Shaping a nanobody against a bacterial glutathione peroxidase

A loop phenylalanine, set between a glycine and a leucine, was the most distinctive residue of the site considered here. The target was a bacterial glutathione peroxidase.

Target sequence: MPLPDLTLQRLDGTPYPLTQLAGKVVLVVNVASRCGFTPQYEGLETLYRELGPKGLVILGFPCNQFGQQEPGDADEIARFCSLDYPVTFPIMAKCDVNGEHAHPFYQWLKQQKPGFLGLENVKWNFTKFLIDRDGNVVERFAPQAKPESLAEQIREML

Starting nanobody: EVQLVESGGRLVRTGGSLRLSCAASGFTFDIYEMGWFRQAPGKEREVVAAIDISPGSTTHASFVKGRFTISRDNAKNTVYLQMNSLKPEDTAVYYCAAVSPDSDYSSSDGAYWGQGTQVTVSS

Modelled complex:
């Protein structure tokens, strides 16, 4: 199934067309800087450094909808992602993932892979969607699924 | 200790109505997804309806379309299933389920279950 015809916005405002993901395994994560799961940035960066050269892309989407745990503007988020948890994978502009103004990419992701009960909404920070090289959303992971626990499944898809 | 206690199941005639309740305790109710499942004799347990933490966000199985309505009251830590236009094929044990935001969305391993309430629909 092809990825939707969308262009994302990076944290710095520059465009990121989804066509850049063609043929890649993609891990999409809604993130926050003031969450109990925020230390997962470290595991995500480790995963990206190991598997990025082999075809993994990680996309981080800052989101303030869960517990108000990403209140900062783009500059504050950029400093956090460079200083407190230095990461090299792409960070997108802050967005909503649920509701009327949810980013179109998240509307598509949720529709492709609903939760166990068949509900579509993302439930908390650090929910993860895994996309295979053909653009199929193959799994949705709850926040407690640590990045290091996903490594073998991702390797098998690369 | 997480507890889910279903109530309201009984014998009812075809075309009748019934309201099931599920009282929840032992967790922060308003951040959990809630659902109703049913299991008829000799069949697998199947989802009937689910309700999100956000008001108005629900799903219902196609076989209950327009007949059943799930709702929740966060002040009472209770989820409901209003069952209208009941049919004999609705006869089953009905289970309440709770899924924490921490759970693996793709499996039942992180779900909490009640003990069930019997609904019997006579001809």
């Amino acid at each position: 199934m092809p990825l939707p015809d969308l262009t994302l916005q990076r944290l710095d405002g520059t465009p990121y067309p989804l066509t850049q993901l063609a043929g890649k395994v993609v891990l999409v994560v809604n993130v926050a800087s003031r969450c109990g799961f925020t230390p997962q940035y470290e595991g995500l960066e480790t995963l990206y450094r190991e598997l990025g050269p082999k075809g993994l892309v990680i996309l981080g989407f800052p989101c303030n909808q869960f517990g108000q745990q990403e209140p900062g503007d783009a500059d504050e988020i950029a400093r956090f992602c460079s200083l407190d948890y230095p990461v090299t994978f792409p960070i997108m502009a802050k967005c909503d993932v649920n509701g009327e103004h949810a980013h179109p990419f998240y509307q598509w992701l949720k529709q492709q892979k609903p939760g166990f009960l068949g509900l579509e909404n993302v439930k908390w920070n650090f929910t993860k969607f895994l996309i295979d090289r053909d653009g199929n959303v193959v799994e949705r992971f709850a926040p407690q699924a640590k990045p290091e626990s996903l490594a073998e499944q991702i390797r098998e898809m690369l | 200790e997480v507890q889910l206690v279903e109530s309201g199941g009984r014998l009812v005639r075809t075309g009748g109505s019934l309201r099931l309740s599920c009282a929840a305790s032992g967790f922060t109710f308003d951040i959990y997804e809630m659902g109703w499942f049913r299991q008829a004799p000799g069949k697998e347990r199947e989802v009937v309806a689910a309700i999100d933490i956000s008001p108005g966000s629900t799903t219902h199985a196609s076989f209950v379309k327009g007949r059943f309505t799930i709702s929740r009251d966060n002040a009472k830590n209770t989820v409901y299933l209003q069952m209208n236009s009941l049919k004999p094929e609705d006869t089953a044990v009905y289970y309440c389920a709770a899924v924490s935001p921490d759970s693996d969305y793709s499996s039942s391993d992180g779900a909490y279950w009640g003990q069930g309430t019997q609904v019997t629909v006579s001809s």

Every structure and effect on binding was computed by a predictive model, not measured. Numbering ran sequentially along each chain rather than by an antibody scheme. Each trial made substitutions in the template, meaning the best binder so far.

Trial 1. Y105→T replaced a CDR3 aromatic ring with a small, branched side chain. The starting template had no reliably modelled placement on the target, so its contacts were unknown. With threonine in place, predicted binding was about the same, and the template stayed.

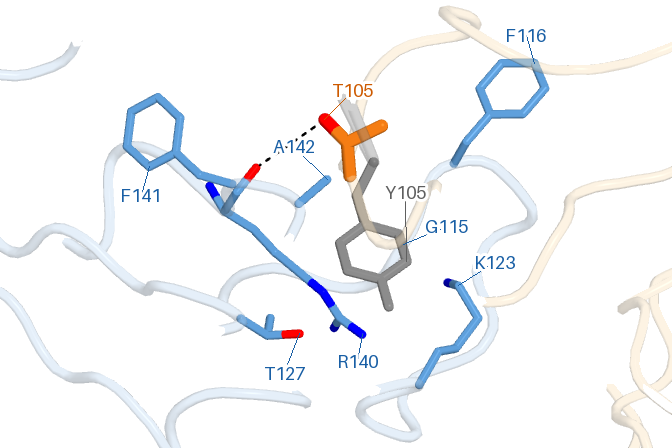
Y105→T near target F116, R140 and F141, with the old side chain gray, the new one orange and target residues blue. Each close-up shows one of several predicted models, with close polar atoms joined by dashes; the text follows the consensus of the predictions, so the two can differ.

Trial 2. S103→Q/S107→F enlarged two CDR3 serines. Against the target, the variant was predicted to perform worse than the template. No dependable structure emerged to explain why.

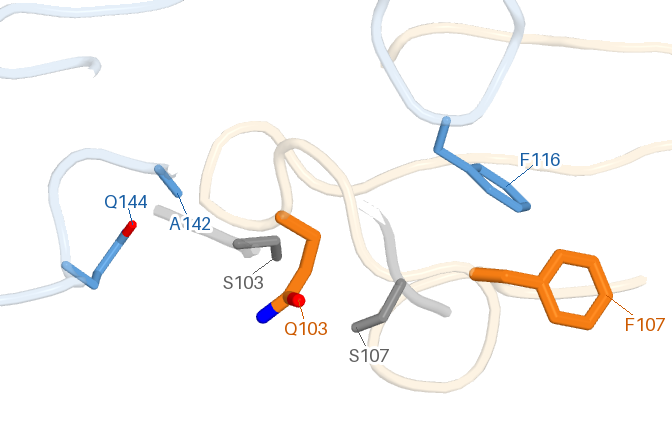
S103→Q/S107→F with target F116, A142 and Q144.

Trial 3. S57→T/Y105→T added a methyl group in CDR2 and repeated the CDR3 threonine. Set against the template, its modelled binding was much the same. Its placement remained uncertain, and neither substitution was kept.

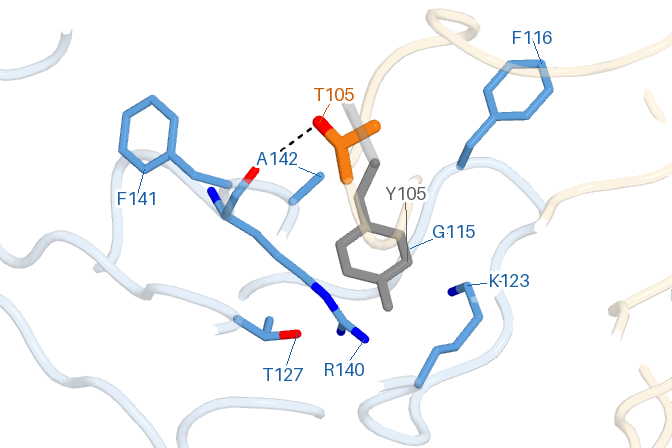
Y105→T with target F116, K123 and R140.

Trial 4. A50→F/V99→F introduced aromatic rings into CDR2 and CDR3. With both in place, the nanobody was expected to bind worse, and its contacts remained unresolved.

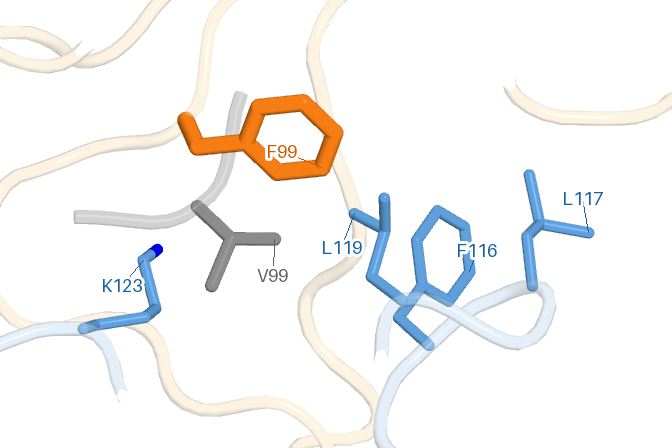
V99→F with target F116, L117 and L119.

Trial 5. D52→N/T58→S removed a negative charge and a methyl group from CDR2. The variant performed worse than the template in the prediction, again with no trustworthy structure to supply a reason.

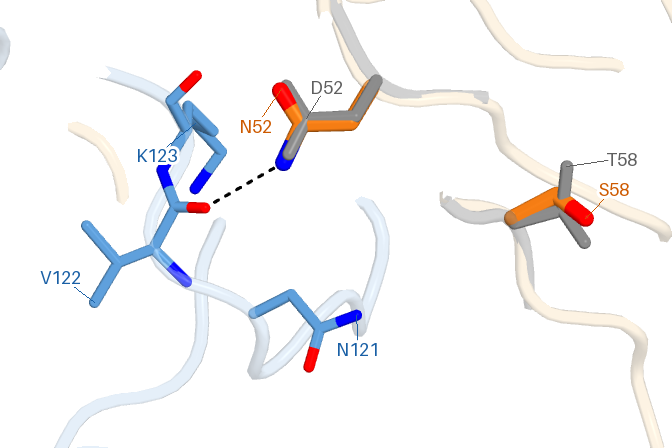
D52→N/T58→S near target N121 and K123, with the old binder laid onto the new pose.

Trial 6. A50→W/P101→F put large aromatics in place of a CDR2 alanine and a CDR3 proline. Computed binding was inferior to the template's. The cause was unclear, and the starting design remained the template.

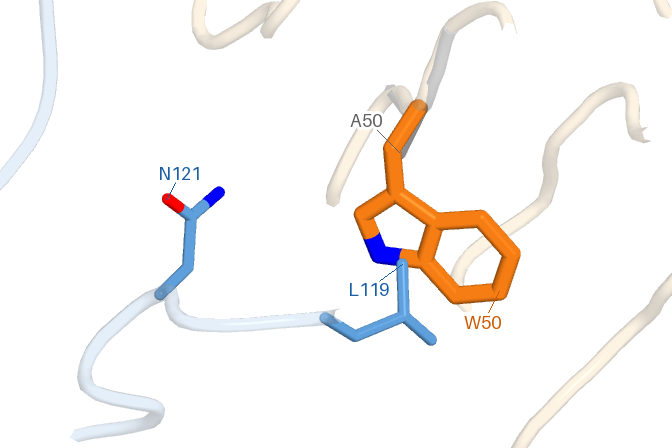
A50→W near target L119 and N121, with the old binder laid onto the new pose.

Trial 7. Y105→S/S108→E removed a ring and added an acid in CDR3. With this pair, the nanobody was predicted to bind far better, and it became the template. The complex was now well defined: binder S105 made a backbone-to-backbone hydrogen bond with target F116 and lay against F141 and A142, while binder E108 rested on F116. Serine may have let the backbones approach closely, but threonine had not helped, so losing the ring was apparently not enough. Neither substitution could be credited alone.

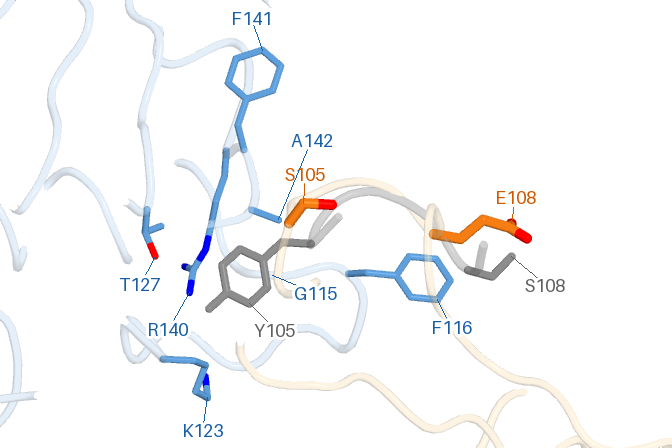
Y105→S/S108→E with target F116, F141 and A142.

Trial 8. D102→L changed a CDR3 aspartate that touched target F37 and shared a backbone hydrogen bond with target Q144. The variant was predicted to outperform the template and replaced it. Leucine kept both contacts and also reached target W124, although binder S103 lost a hydrogen bond to Q144. A nonpolar side chain probably suited the two aromatic rings better than a carboxylate, which is costly to shield from water.

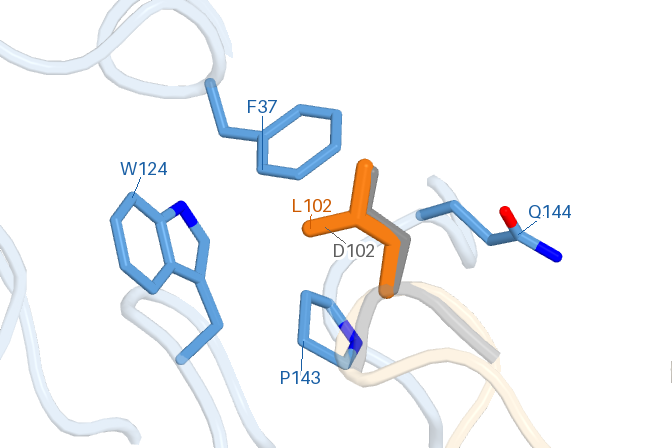
D102→L with target F37, W124 and Q144.

Trial 9. I51→V/T59→N altered CDR2, where I51 grazed target L119 and T59 lay against it. Modelled binding was essentially indistinguishable from that of the template, which was retained. Binder V51 still grazed L119, while N59 exchanged that contact for one with target G118 and a hydrogen bond to the L117 backbone. The gains and losses may have cancelled.

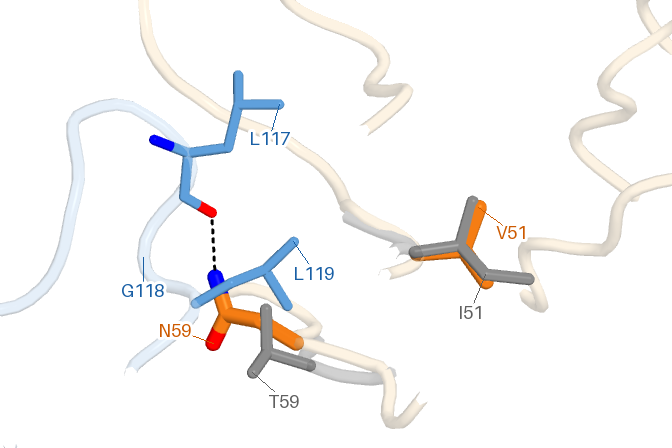
I51→V/T59→N with target L117, G118 and L119.

Trial 10. L102→Q/S106→Y changed two CDR3 residues. L102 had touched target F37 and W124, while S106 had rested on target K113 and R140 and hydrogen-bonded to E139 and the R140 backbone. With both substitutions, predicted binding was far worse. The binder no longer had a credible placement, perhaps because glutamine weakened a nonpolar contact, tyrosine crowded a polar one, or both.

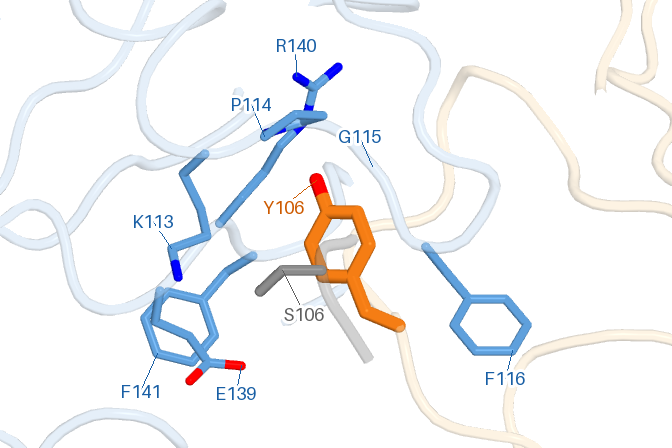
S106→Y near target K113, E139 and R140, with the variant laid onto the template's pose.

Trial 11. G35→M/S106→Y paired the same tyrosine with a change to a CDR1 glycine that only brushed target L117. The variant was predicted to perform far worse, and it could not be placed reliably. Suspicion fell on the shared tyrosine, although neither trial isolated it.

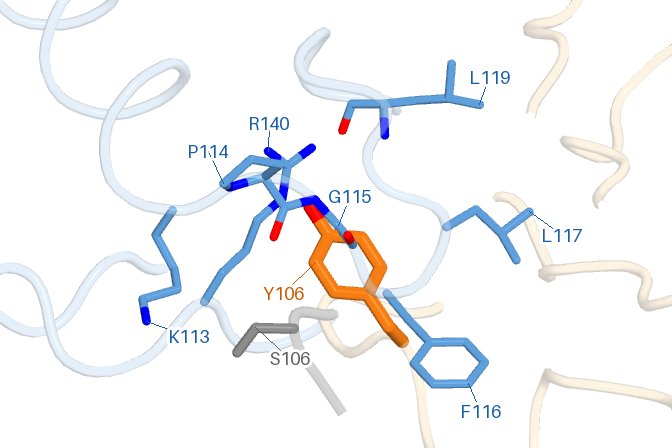
S106→Y near target K113, F116 and R140, with the variant laid onto the template's pose.

Trial 12. S106→R changed only the serine bonded to target E139 and R140. Set against the template, computed binding was far inferior. Arginine touched target E139 and F141 but made none of serine's hydrogen bonds. Binder V99 gained contact with target F116, but binder D104 lost its R140 salt bridge and K123 contact, and S105 lost F141. A long side chain probably displaced this stretch of CDR3, despite a charge complementary to E139.

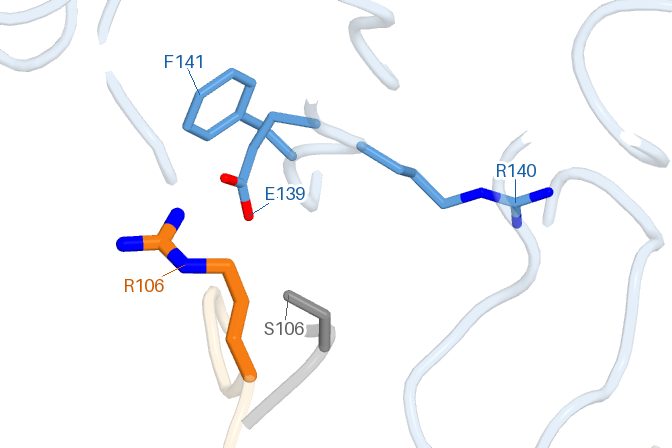
S106→R near target E139, R140 and F141, with the old binder laid onto the new pose.

Trial 13. L102→D/S103→G replaced the leucine on target F37 and W124 and a serine that skimmed target A142 and Q144. With these in place, the nanobody was expected to bind far worse. Aspartate kept F37 and the Q144 backbone bond but lost W124, reversing the gain of trial 8. Glycine preserved the faint contacts, though its flexibility may have added a cost.

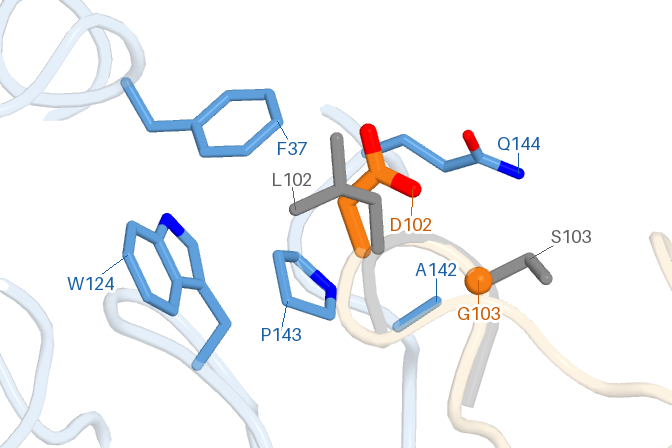
L102→D/S103→G with target F37, W124 and Q144.

Trial 14. T59→I/S105→Y changed the threonine on target L119 and the serine against target F141 and A142. In the model, the variant performed far worse than the template. Isoleucine touched target G118 and L119. Tyrosine kept the F116 backbone bond but left F141 for K123 and R140, both of which binder D104 lost, while binder S106 lost target K113. The ring plausibly intruded on its neighbours' interactions, though isoleucine could have contributed.

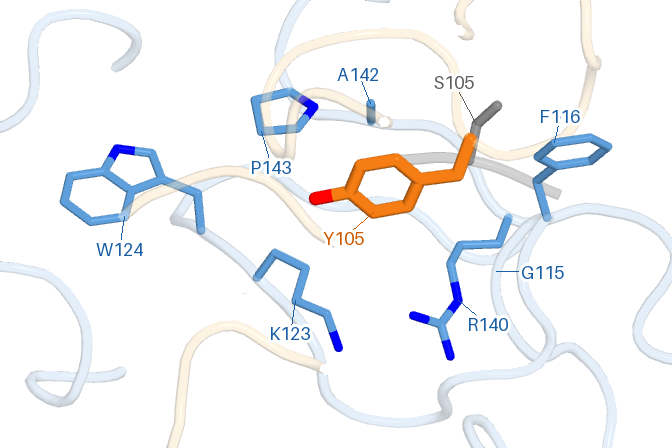
S105→Y with target F116, K123, R140 and A142.

Trial 15. L102→D/S105→P removed the leucine on target W124 and the serine bonded to the target F116 backbone. Predicted binding was far inferior to the template's, with no dependable placement. Proline lacks an amide hydrogen and restricts the backbone, which may have compounded the loss of leucine.

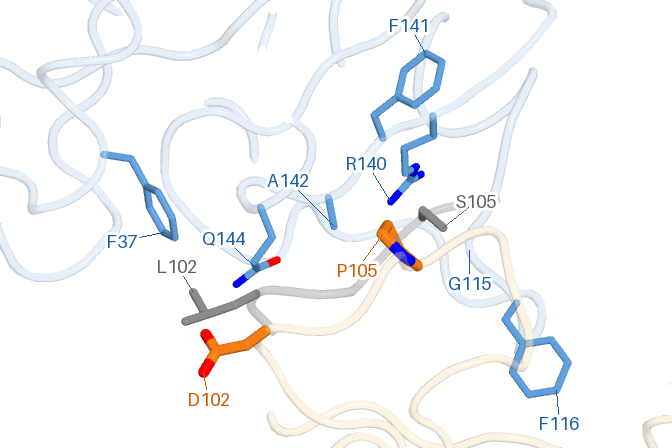
L102→D/S105→P with target F37, F116 and A142.

Trial 16. E33→D/P101→I changed a CDR1 glutamate that touched target L119 and formed a salt bridge with K123, and a CDR3 proline that also rested on K123. With this pair, the nanobody was predicted to bind better, and it became the template. Aspartate kept glutamate's contacts, and isoleucine touched both K123 and W124, while binder D52 lost contact with target L119. Extra nonpolar packing on W124 was a plausible reason, but the substitutions were not tested separately.

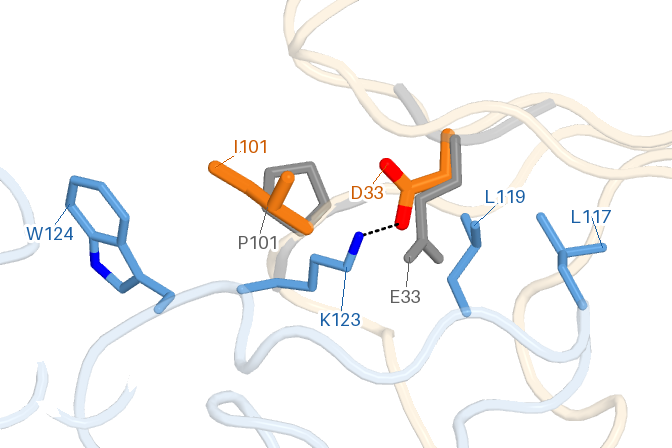
E33→D/P101→I with target L119, K123 and W124.

Trial 17. A50→W enlarged the CDR2 alanine lying against target L117 and L119. The variant's computed performance was far worse than the template's, and its placement became uncertain. There was probably too little room for a ring, consistent with the paired substitutions in trials 4 and 6.

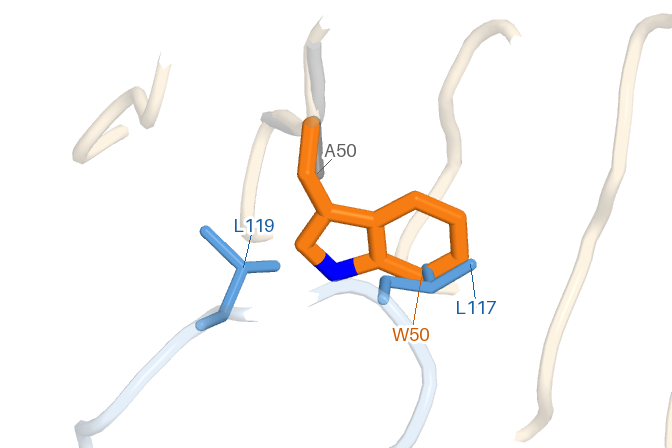
A50→W near target L117 and L119, with the variant laid onto the template's pose.

Trial 18. V99→M/S103→N changed the CDR3 valine on target L117 and the serine skimming A142 and Q144. Modelled binding was inferior to the template's. Asparagine hydrogen-bonded to target Q144, and methionine moved onto target F116. Binder D33 and A97 gained contact with F116, and V47 with L117, but binder F37, E108 and A111 all lost F116. This rearranged packing may have outweighed the new hydrogen bond.

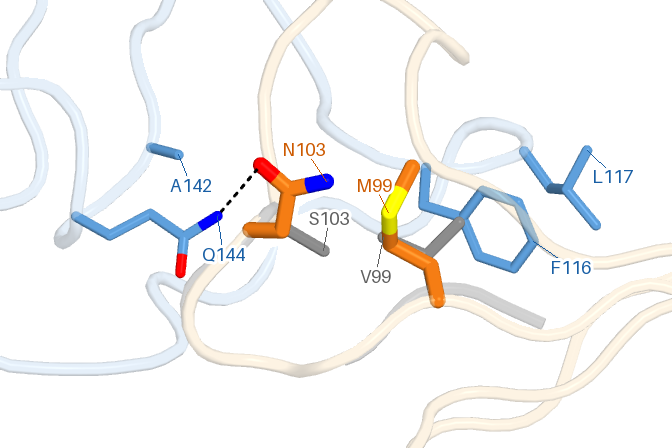
V99→M/S103→N with target F116, L117 and Q144.

The best design came from trial 16 and carried E33→D/P101→I/D102→L/Y105→S/S108→E. It had a confidently modelled interface and was predicted to bind far better than the start.

Final sequence: EVQLVESGGRLVRTGGSLRLSCAASGFTFDIYDMGWFRQAPGKEREVVAAIDISPGSTTHASFVKGRFTISRDNAKNTVYLQMNSLKPEDTAVYYCAAVSILSDSSSEDGAYWGQGTQVTVSS

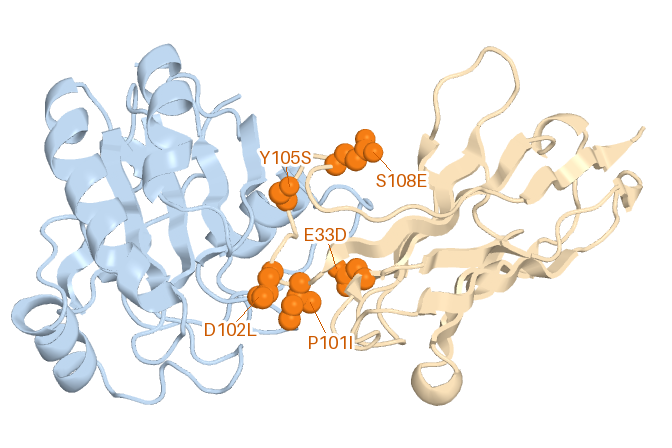
The final complex, with the target pale blue, the binder pale orange and side chains that differ from the start as orange spheres.

The predictions favored a binder that surrounded target F116 with its own F37, E108, A111 and W113, and met target L117 and L119 with modest side chains at 50, 59 and 99. They favored aliphatic residues at binder 101 and 102 against target W124, and the best design placed acids at 33 and 52 opposite target K123 and at 104 opposite target R140. Serines were preferred at binder 105 and 106, where CDR3 hydrogen-bonded to the target backbone. The predictions argued against bulk at 50 and 106 and aspartate at 102. Less certainly, since these came in pairs, they disfavored tyrosine or proline at 105 and larger residues at 99.